# A nanobody against a strand and helix of an SDR oxidoreductase

A small alanine near the end of a helix lay at the heart of this site, with a proline just beyond it and a β-strand alongside. The target was an SDR family oxidoreductase from Bradyrhizobium, possibly a single domain of it. All structures and binding changes described here were predicted computationally, not observed.

Target sequence: AGSRSALEALVRLAAVELAKDGITVNAVSPGLIVKDKPSESRLSPEQIAATEALIPMRRRGRPEEVAEIIAFLASPKASYVTGQVWHVNGGLT

Starting nanobody: QVQLVESGGGLVQPGGSLRLSCAASGSGLSFDVSGWYRQAPGEQRESVASMYSDGKINYADSVKGRFTISRDNAKNTVALQMNSLKPEDTAVYYCHAVLLRGDIIARYWGQGTQVTVSS

A model of the two together, with the target as the first chain:
């Protein structure tokens, strides 16, 4: 909670300071994301099922789902989005 | 604070070449994505070429084989070599950079440089 509040404050302050220069500053806060490499997973099938049951969308996110949001925020299409922390977490928080 | 400054634009005949350069002022930043966008009058800004920090490069289909993006990390510059230029390449070309640090995304633009391809 404290670290999340600090991130939000930092992003807002940086965005406000830099906005007149045409710079946008945002953050993406991913939830529980499927690992790209199976060897990096430490969860059993039962642990995965329990984890996914906690998520409102009933699944973990995919890395490409987070990457698309980052790409959008970095693009000209997001020209009026600055100072935001976007949670990409399937409703978990 | 970081500023992106483009140079190398100008007027050129069809079939000609130009080399655009983009310098990042400000100390020590290593961008995770660098590249070029362009915007013709009345059109939306479109991606032309992008270079990622791992060396991956993407080009728009309309410029593939004619344009080459390159980077000089020592000088913190990115360049766009534009060969076989066509009138439809006429646009303002913008340098683009993205800094990713942990969860934070900072997106930077240059002021643009005009490229005009006309006889």
């Amino acid at each position: 909670a404290g670290s999340r509040s600090a991130l939000e404050a930092l992003v807002r302050l940086a965005a406000v300071e830099l906005a007149k220069d045409g710079i946008t500053v945002n953050a993406v806060s991913p939830g529980l994301i499927v690992k790209d490499k199976p060897s990096e997973s430490r969860l059993s099938p039962e642990q995965i099922a329990a984890t996914e049951a906690l998520i409102p969308m009933r699944r973990r996110g995919r890395p490409e789902e987070v990457a698309e949001i980052i790409a959008f925020l970095a693009s000209p299409k997001a020209s009026y989005v600055t100072g935001q922390v976007w949670h990409v977490n399937g409703g978990l928080t | 604070q970081v500023q992106l400054v483009e140079s190398g634009g100008g007027l050129v005949q069809p079939g000609g070449s130009l080399r655009l350069s983009c310098a990042a002022s400000g100390s020590g930043l290593s961008f995770d994505v660098s590249g070029w966008y362009r915007q013709a009058p009345g059109e939306q800004r479109e991606s032309v070429a992008s270079m990622y920090s791992d060396g991956k490069i993407n080009y728009a289909d309309s410029v593939k084989g004619r344009f080459t993006i390159s980077r000089d990390n020592a000088k913190n510059t990115v360049a766009l070599q534009m060969n076989s230029l066509k009138p439809e390449d006429t646009a303002v070309y913008y340098c683009h950079a993205v800094l990713l640090r942990g969860d934070i995304i900072a997106r930077y633009w240059g002021q643009g440089t005009q490229v005009t391809v006309s006889s």

Numbering is sequential along each chain rather than by an antibody scheme. Initially, the nanobody's CDR3 ran beside the strand, with Asp103, Ile105 and Arg107 making backbone hydrogen bonds to target Val28, Asn26 and Thr24. Its Val98 and Ile105 rested on that alanine, Ala74, and framework Tyr37 and Trp109 covered the proline, Pro76.

## The helix face and the neighbouring strand

Trial 1 changed aspartate 32 to glutamate and valine 98 to glycine, which appeared highly beneficial to predicted binding. In CDR1, Asp32 had lacked a steady contact, whereas the longer Glu32 reached target Ile70 and Ala74. Gly98 only grazed Ala74, while binder Val33 gained Ala74 and Ser75, and His96 gained Ser75. His96 lost a hydrogen bond to Ala74, and Arg107 its packing on Thr24. Removing the valine may have let the helix settle closer, though neither mutation was tested alone. This variant became the current lead.

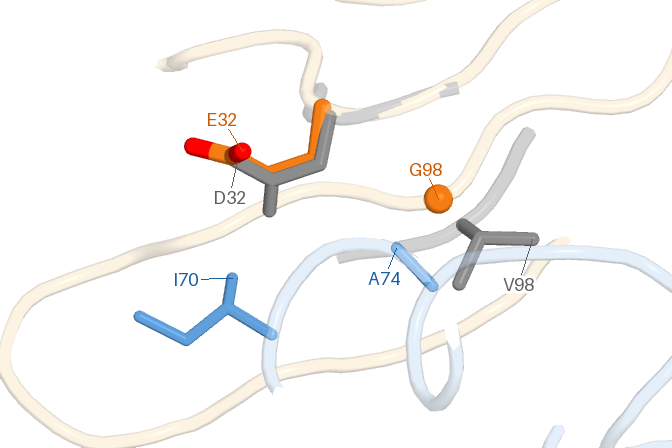
Aspartate 32 to glutamate and valine 98 to glycine near target Ile70 and Ala74, with the old binder laid onto the new pose (old side chains gray, new orange, target blue). The close-ups each come from a single predicted structure, whose polar contacts are dashed; only those that persist from model to model count as bonds in the text.

Trial 2 changed isoleucine 104 to glutamate and arginine 107 to alanine, and modelled binding strength fell far below the current lead's. No reliable pose emerged. Ile104 had touched target Val11, a nonpolar surface ill suited to a carboxylate. Arg107 had lain across Leu73, Ala74, Pro76 and Ser79, hydrogen bonding to the backbone of Ser75 and Ala78.

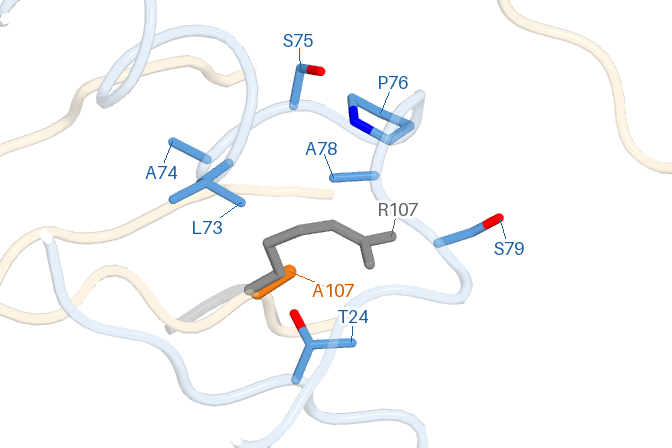
Arginine 107 to alanine, laid onto the earlier pose, near target Thr24, Leu73 to Pro76, Ala78 and Ser79.

Trial 3 made arginine 107 to alanine alone, and the variant was predicted to bind more strongly than the current lead, which it replaced. Ala107 kept only the backbone bond to target Thr24, so the contacts did not explain the gain. The result did implicate Glu104 in the previous loss.

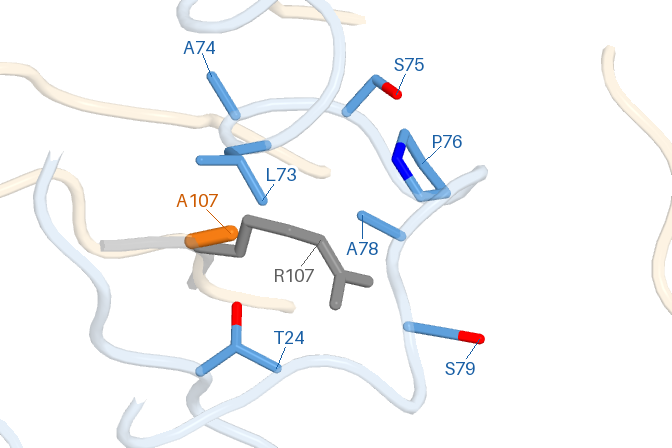
Arginine 107 to alanine beside target Thr24, Leu73 to Pro76, Ala78 and Ser79.

Trial 4 changed isoleucine 105 to histidine, alanine 106 to methionine and alanine 107 to glycine, which was expected to leave the nanobody much less able to bind. The backbone bonds survived, and Met106 packed against target Val25. However, His105 touched Ala27 and Ile70 while giving up Leu73 and Ala74, and binder Glu32 left Ile70. A polar ring probably suited this greasy spot poorly, although the glycine may also have loosened the strand.

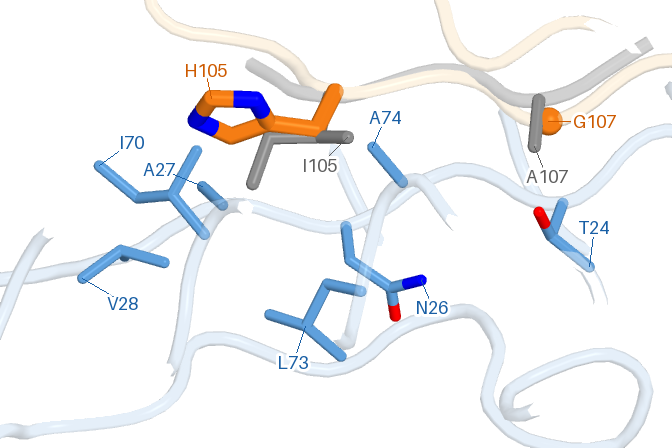
Isoleucine 105 to histidine and alanine 107 to glycine, with target Thr24, Asn26 to Val28, Ile70, Leu73 and Ala74.

## Around target Ile70 and the CDR3 turn

Trial 5 changed leucine 100 to methionine and glycine 102 to aspartate, which appeared severely detrimental to computed binding. The variant could not be placed with confidence. Leu100 had only brushed target Ile70 and Gly102 had no steady partner, so lost contacts explained little. Perhaps the turn disfavoured a second carboxylate beside Asp103.

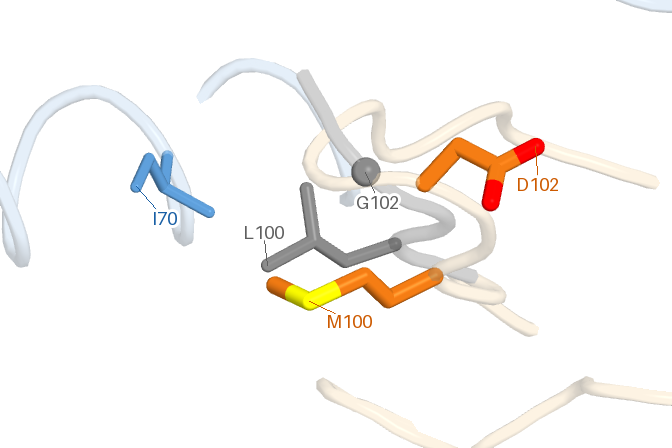
Leucine 100 to methionine and glycine 102 to aspartate, laid onto the earlier pose near target Ile70.

Trial 6 changed glutamate 32 to leucine and glycine 98 to valine, and predicted binding seemed far weaker than the current lead's, again without a dependable pose. Glu32 had rested on target Ile70, with Gly98 just touching Ala74. Two branched side chains may have crowded the helix.

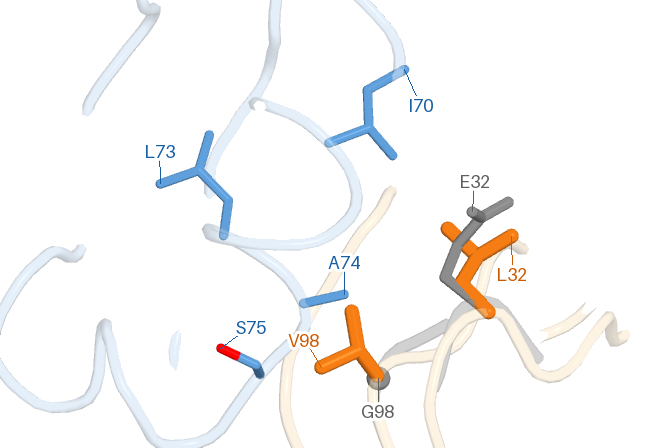
Glutamate 32 to leucine and glycine 98 to valine, laid onto the earlier pose beside target Ile70 and Leu73 to Ser75.

Trial 7 changed leucine 100 to methionine, glycine 102 to aspartate and aspartate 103 to phenylalanine, and the variant was computed to bind more strongly, becoming the current lead. Asp103 had by then only skimmed the target strand, but Phe103 made the backbone bond to Val28 and packed on Pro30 and Ile70. Met100 also met Ile70, while Asp102 found no steady partner. Binder Val33 traded Ser75 for Ala71, and Ile104 lost Val11. Only Phe103 distinguished this variant from trial 5, so it accounted for the reversal, probably by replacing a charge with a hydrophobic group.

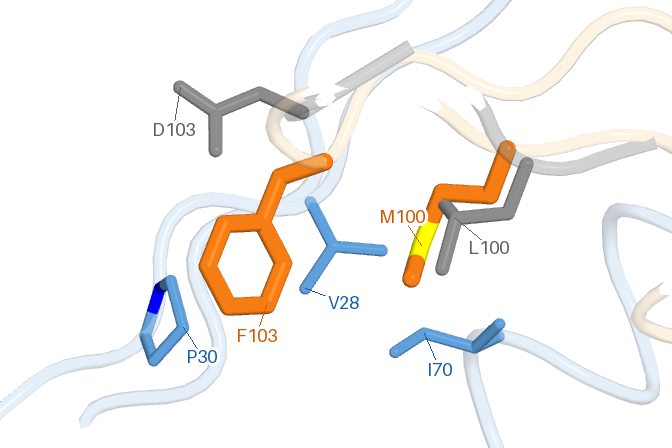
Aspartate 103 to phenylalanine and leucine 100 to methionine against target Val28, Pro30 and Ile70.

## The patch at target Pro30 and the helix beside it

Trial 8, phenylalanine 103 to leucine, was expected to leave the nanobody about as able to bind. Leu103 lost target Ile70 but kept Pro30 and the Val28 bond, suggesting that hydrophobicity mattered more than aromaticity. The current lead kept Phe103.

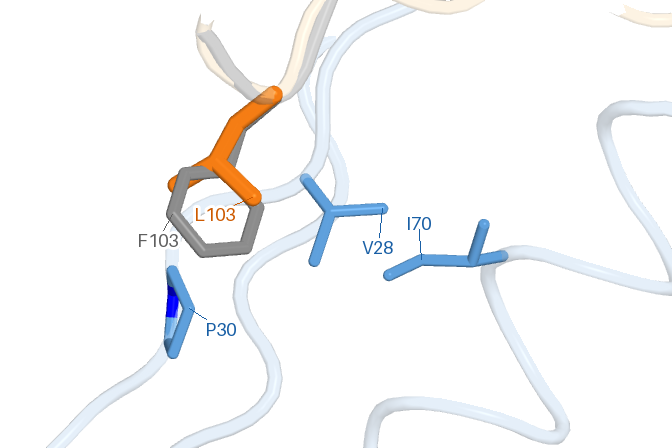
Phenylalanine 103 to leucine beside target Val28, Pro30 and Ile70.

Trial 9 changed tyrosine 52 to leucine, glycine 98 to proline and phenylalanine 103 to tryptophan, which appeared very harmful to predicted binding. Trp103 preserved the phenylalanine's contacts, but Leu52 in CDR2 lost target Ala71. Pro98 pressed on Ala74, while binder Glu32 and Val33 lost their packing on the helix. Bulk at 98 may have displaced CDR1, though it was not isolated.

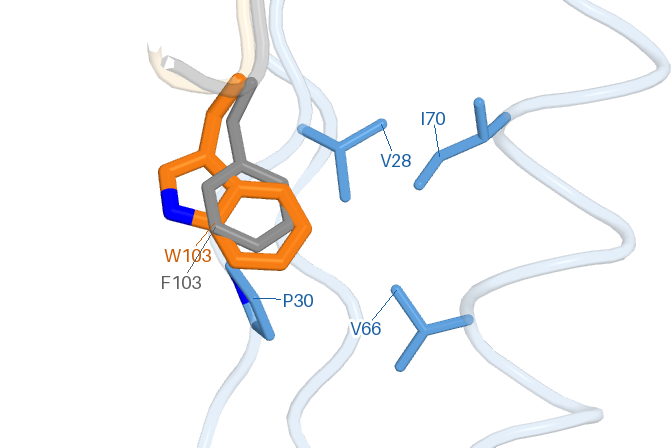
Phenylalanine 103 to tryptophan among target Val28, Pro30, Val66 and Ile70.

In trial 10, isoleucine 105 to tyrosine, modelled binding strength dropped far below the current lead's, with no credible pose. Ile105 had nestled against target Ile70, Leu73 and Ala74 while its backbone bonded to Asn26. A long, rigid phenol probably could not fit there without disturbing the strand pairing.

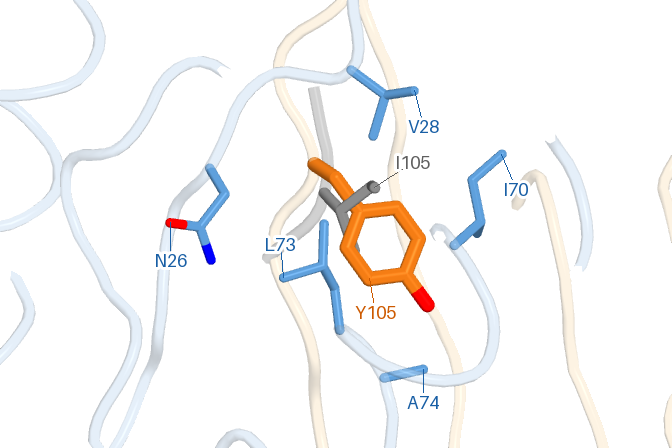
Isoleucine 105 to tyrosine, with target Asn26, Val28, Ile70, Leu73 and Ala74.

Trial 11 changed glycine 98 to asparagine and phenylalanine 103 to tyrosine, and the variant was predicted to bind much less strongly. Tyr103 retained the contacts with target Val28, Pro30 and Ile70. Asn98 packed on Ala74, and Glu32 and Val33 again came off the helix. The echo of trial 9 pointed to crowding at 98, although both trials also enlarged residue 103.

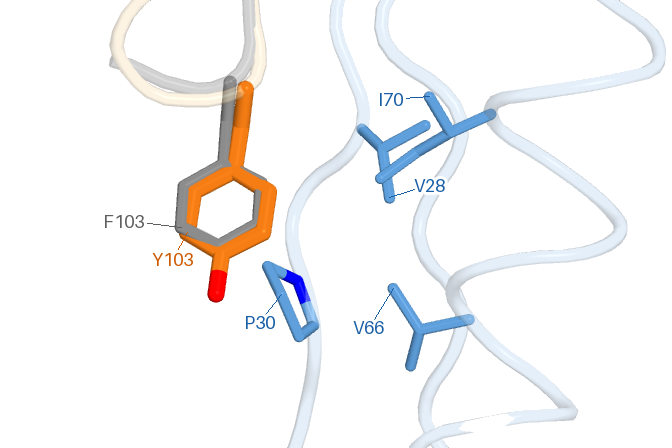
Phenylalanine 103 to tyrosine among target Val28, Pro30, Val66 and Ile70.

Trial 12, tyrosine 52 to leucine alone, was expected to leave binding ability essentially unchanged and was not carried forward. Leu52 scarcely reached target Ala71, where the tyrosine had packed, and binder Val33 regained Ser75. This mutation was therefore unlikely to have driven the loss in trial 9.

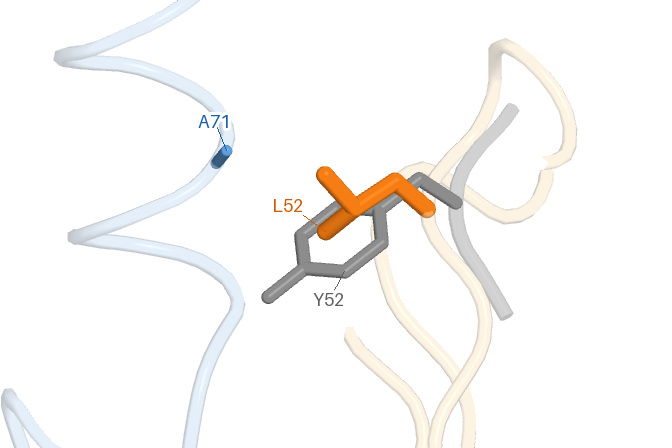
Tyrosine 52 to leucine beside target Ala71.

## Along the paired strand and its flanks

Trial 13 changed phenylalanine 103 to tyrosine and isoleucine 105 to asparagine, which appeared strongly detrimental to modelled binding. No convincing pose was found. Tyr103 had allowed one in trial 11, so suspicion fell on Asn105, a polar amide where isoleucine had covered target Ile70, Leu73 and Ala74.

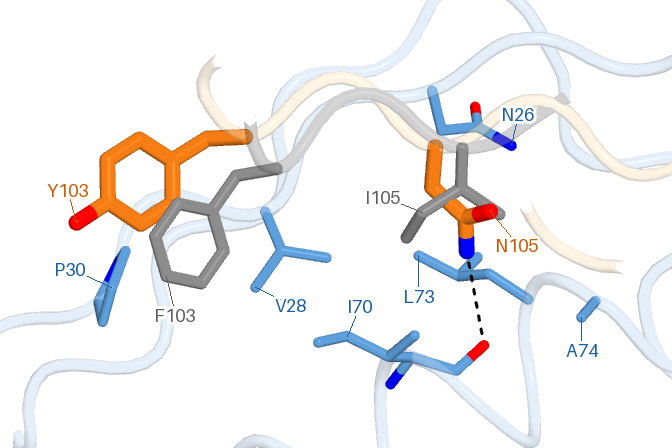
Isoleucine 105 to asparagine and phenylalanine 103 to tyrosine, with target Asn26, Val28, Pro30, Ile70, Leu73 and Ala74.

Trial 14 changed phenylalanine 103 to leucine, isoleucine 104 to tryptophan and alanine 107 to histidine, and computed binding seemed far weaker than the current lead's. Yet Trp104 added target Leu10, Val11 and Val25 to the isoleucine's Leu7 contact, and His107 covered Ala74 to Pro76. Leu103 no longer packed on Pro30, and binder His96 lost Ser75. Since leucine alone had been tolerated, the bulkier residues at 104 or 107 may have strained the fit.

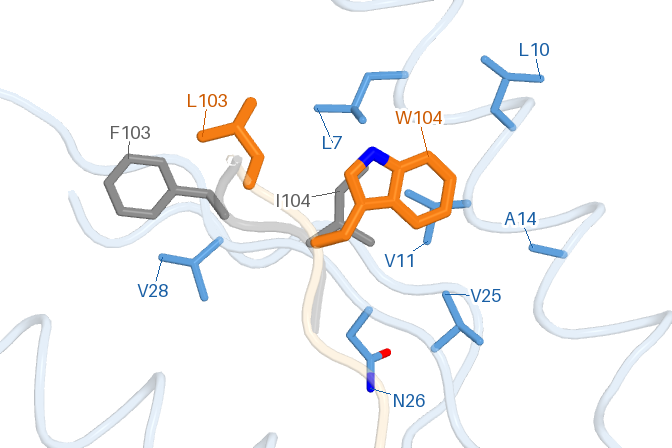
Isoleucine 104 to tryptophan and phenylalanine 103 to leucine, with target Leu7, Leu10, Val11, Ala14, Val25, Asn26 and Val28.

In trial 15, methionine 100 to tyrosine, the variant was predicted to bind about as strongly as the current lead, which stood. Tyr100 still packed on target Ile70, while binder Phe103 and Ile105 lost that contact and Glu32 gained Ala71 and Ala74. These shifts may have offset one another.

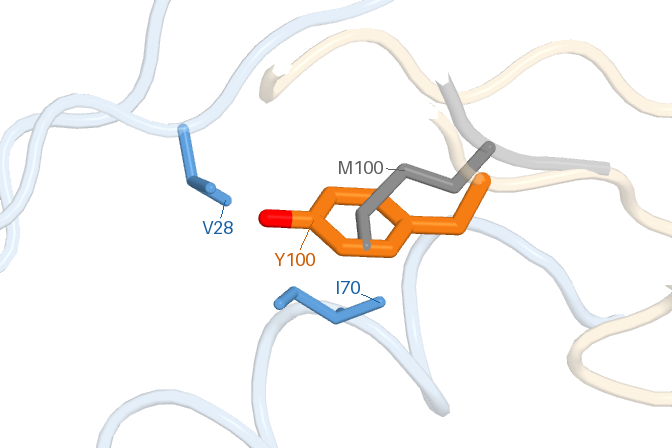
Methionine 100 to tyrosine near target Val28 and Ile70.

Trial 16, tyrosine 108 to phenylalanine, was expected to leave the nanobody about equally able to bind and was not adopted. Either ring packed on target Ile23, so the hydroxyl seemed dispensable. New contacts with Ala74, a backbone bond from Gly98 and packing from Ala107, brought no evident benefit.

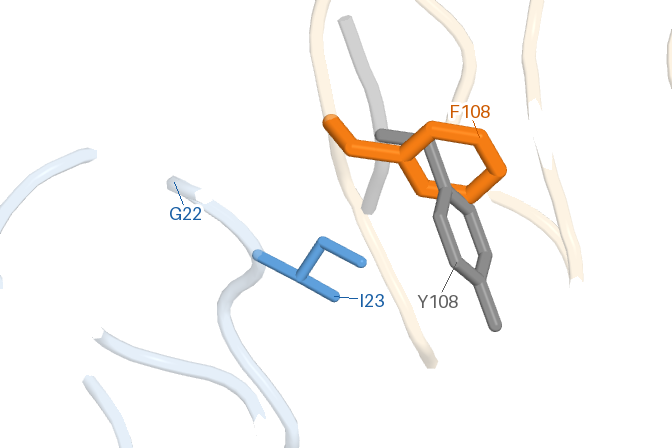
Tyrosine 108 to phenylalanine beside target Gly22 and Ile23.

## What this target wants from a binder

The best design came from trial 7 and carried Glu32, Gly98, Met100, Asp102, Phe103 and Ala107. Its interface was confidently modelled, and its predicted binding far exceeded the starting nanobody's.

Final nanobody: QVQLVESGGGLVQPGGSLRLSCAASGSGLSFEVSGWYRQAPGEQRESVASMYSDGKINYADSVKGRFTISRDNAKNTVALQMNSLKPEDTAVYYCHAGLMRDFIIAAYWGQGTQVTVSS

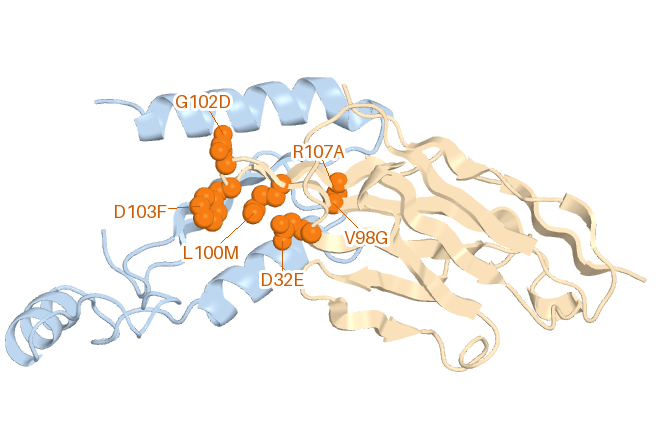
The whole final complex, target pale blue and binder pale orange, with side chains that differ from the start as orange spheres.

The predictions favoured a CDR3 paired through its backbone at 103, 105 and 107 with target Val28, Asn26 and Thr24. Along it, they preferred phenylalanine or leucine at 103 over Pro30, isoleucine at 104 toward Leu7, isoleucine at 105 against Ile70, Leu73 and Ala74, and a small alanine at 107. Glycine at 98 seemed to leave room for Glu32 and Val33 on the helix, while Tyr37, His96 and Trp109 covered Pro76. Binder positions 52, 100 and 108 each accepted another hydrophobic side chain.

They argued against a carboxylate at 104, polar or oversized residues at 105, adjacent aspartates at 102 and 103, and probably any bulk at 98, though most of that evidence came from combined mutations. A close fit of strand and helix appeared to matter more than extra contacts.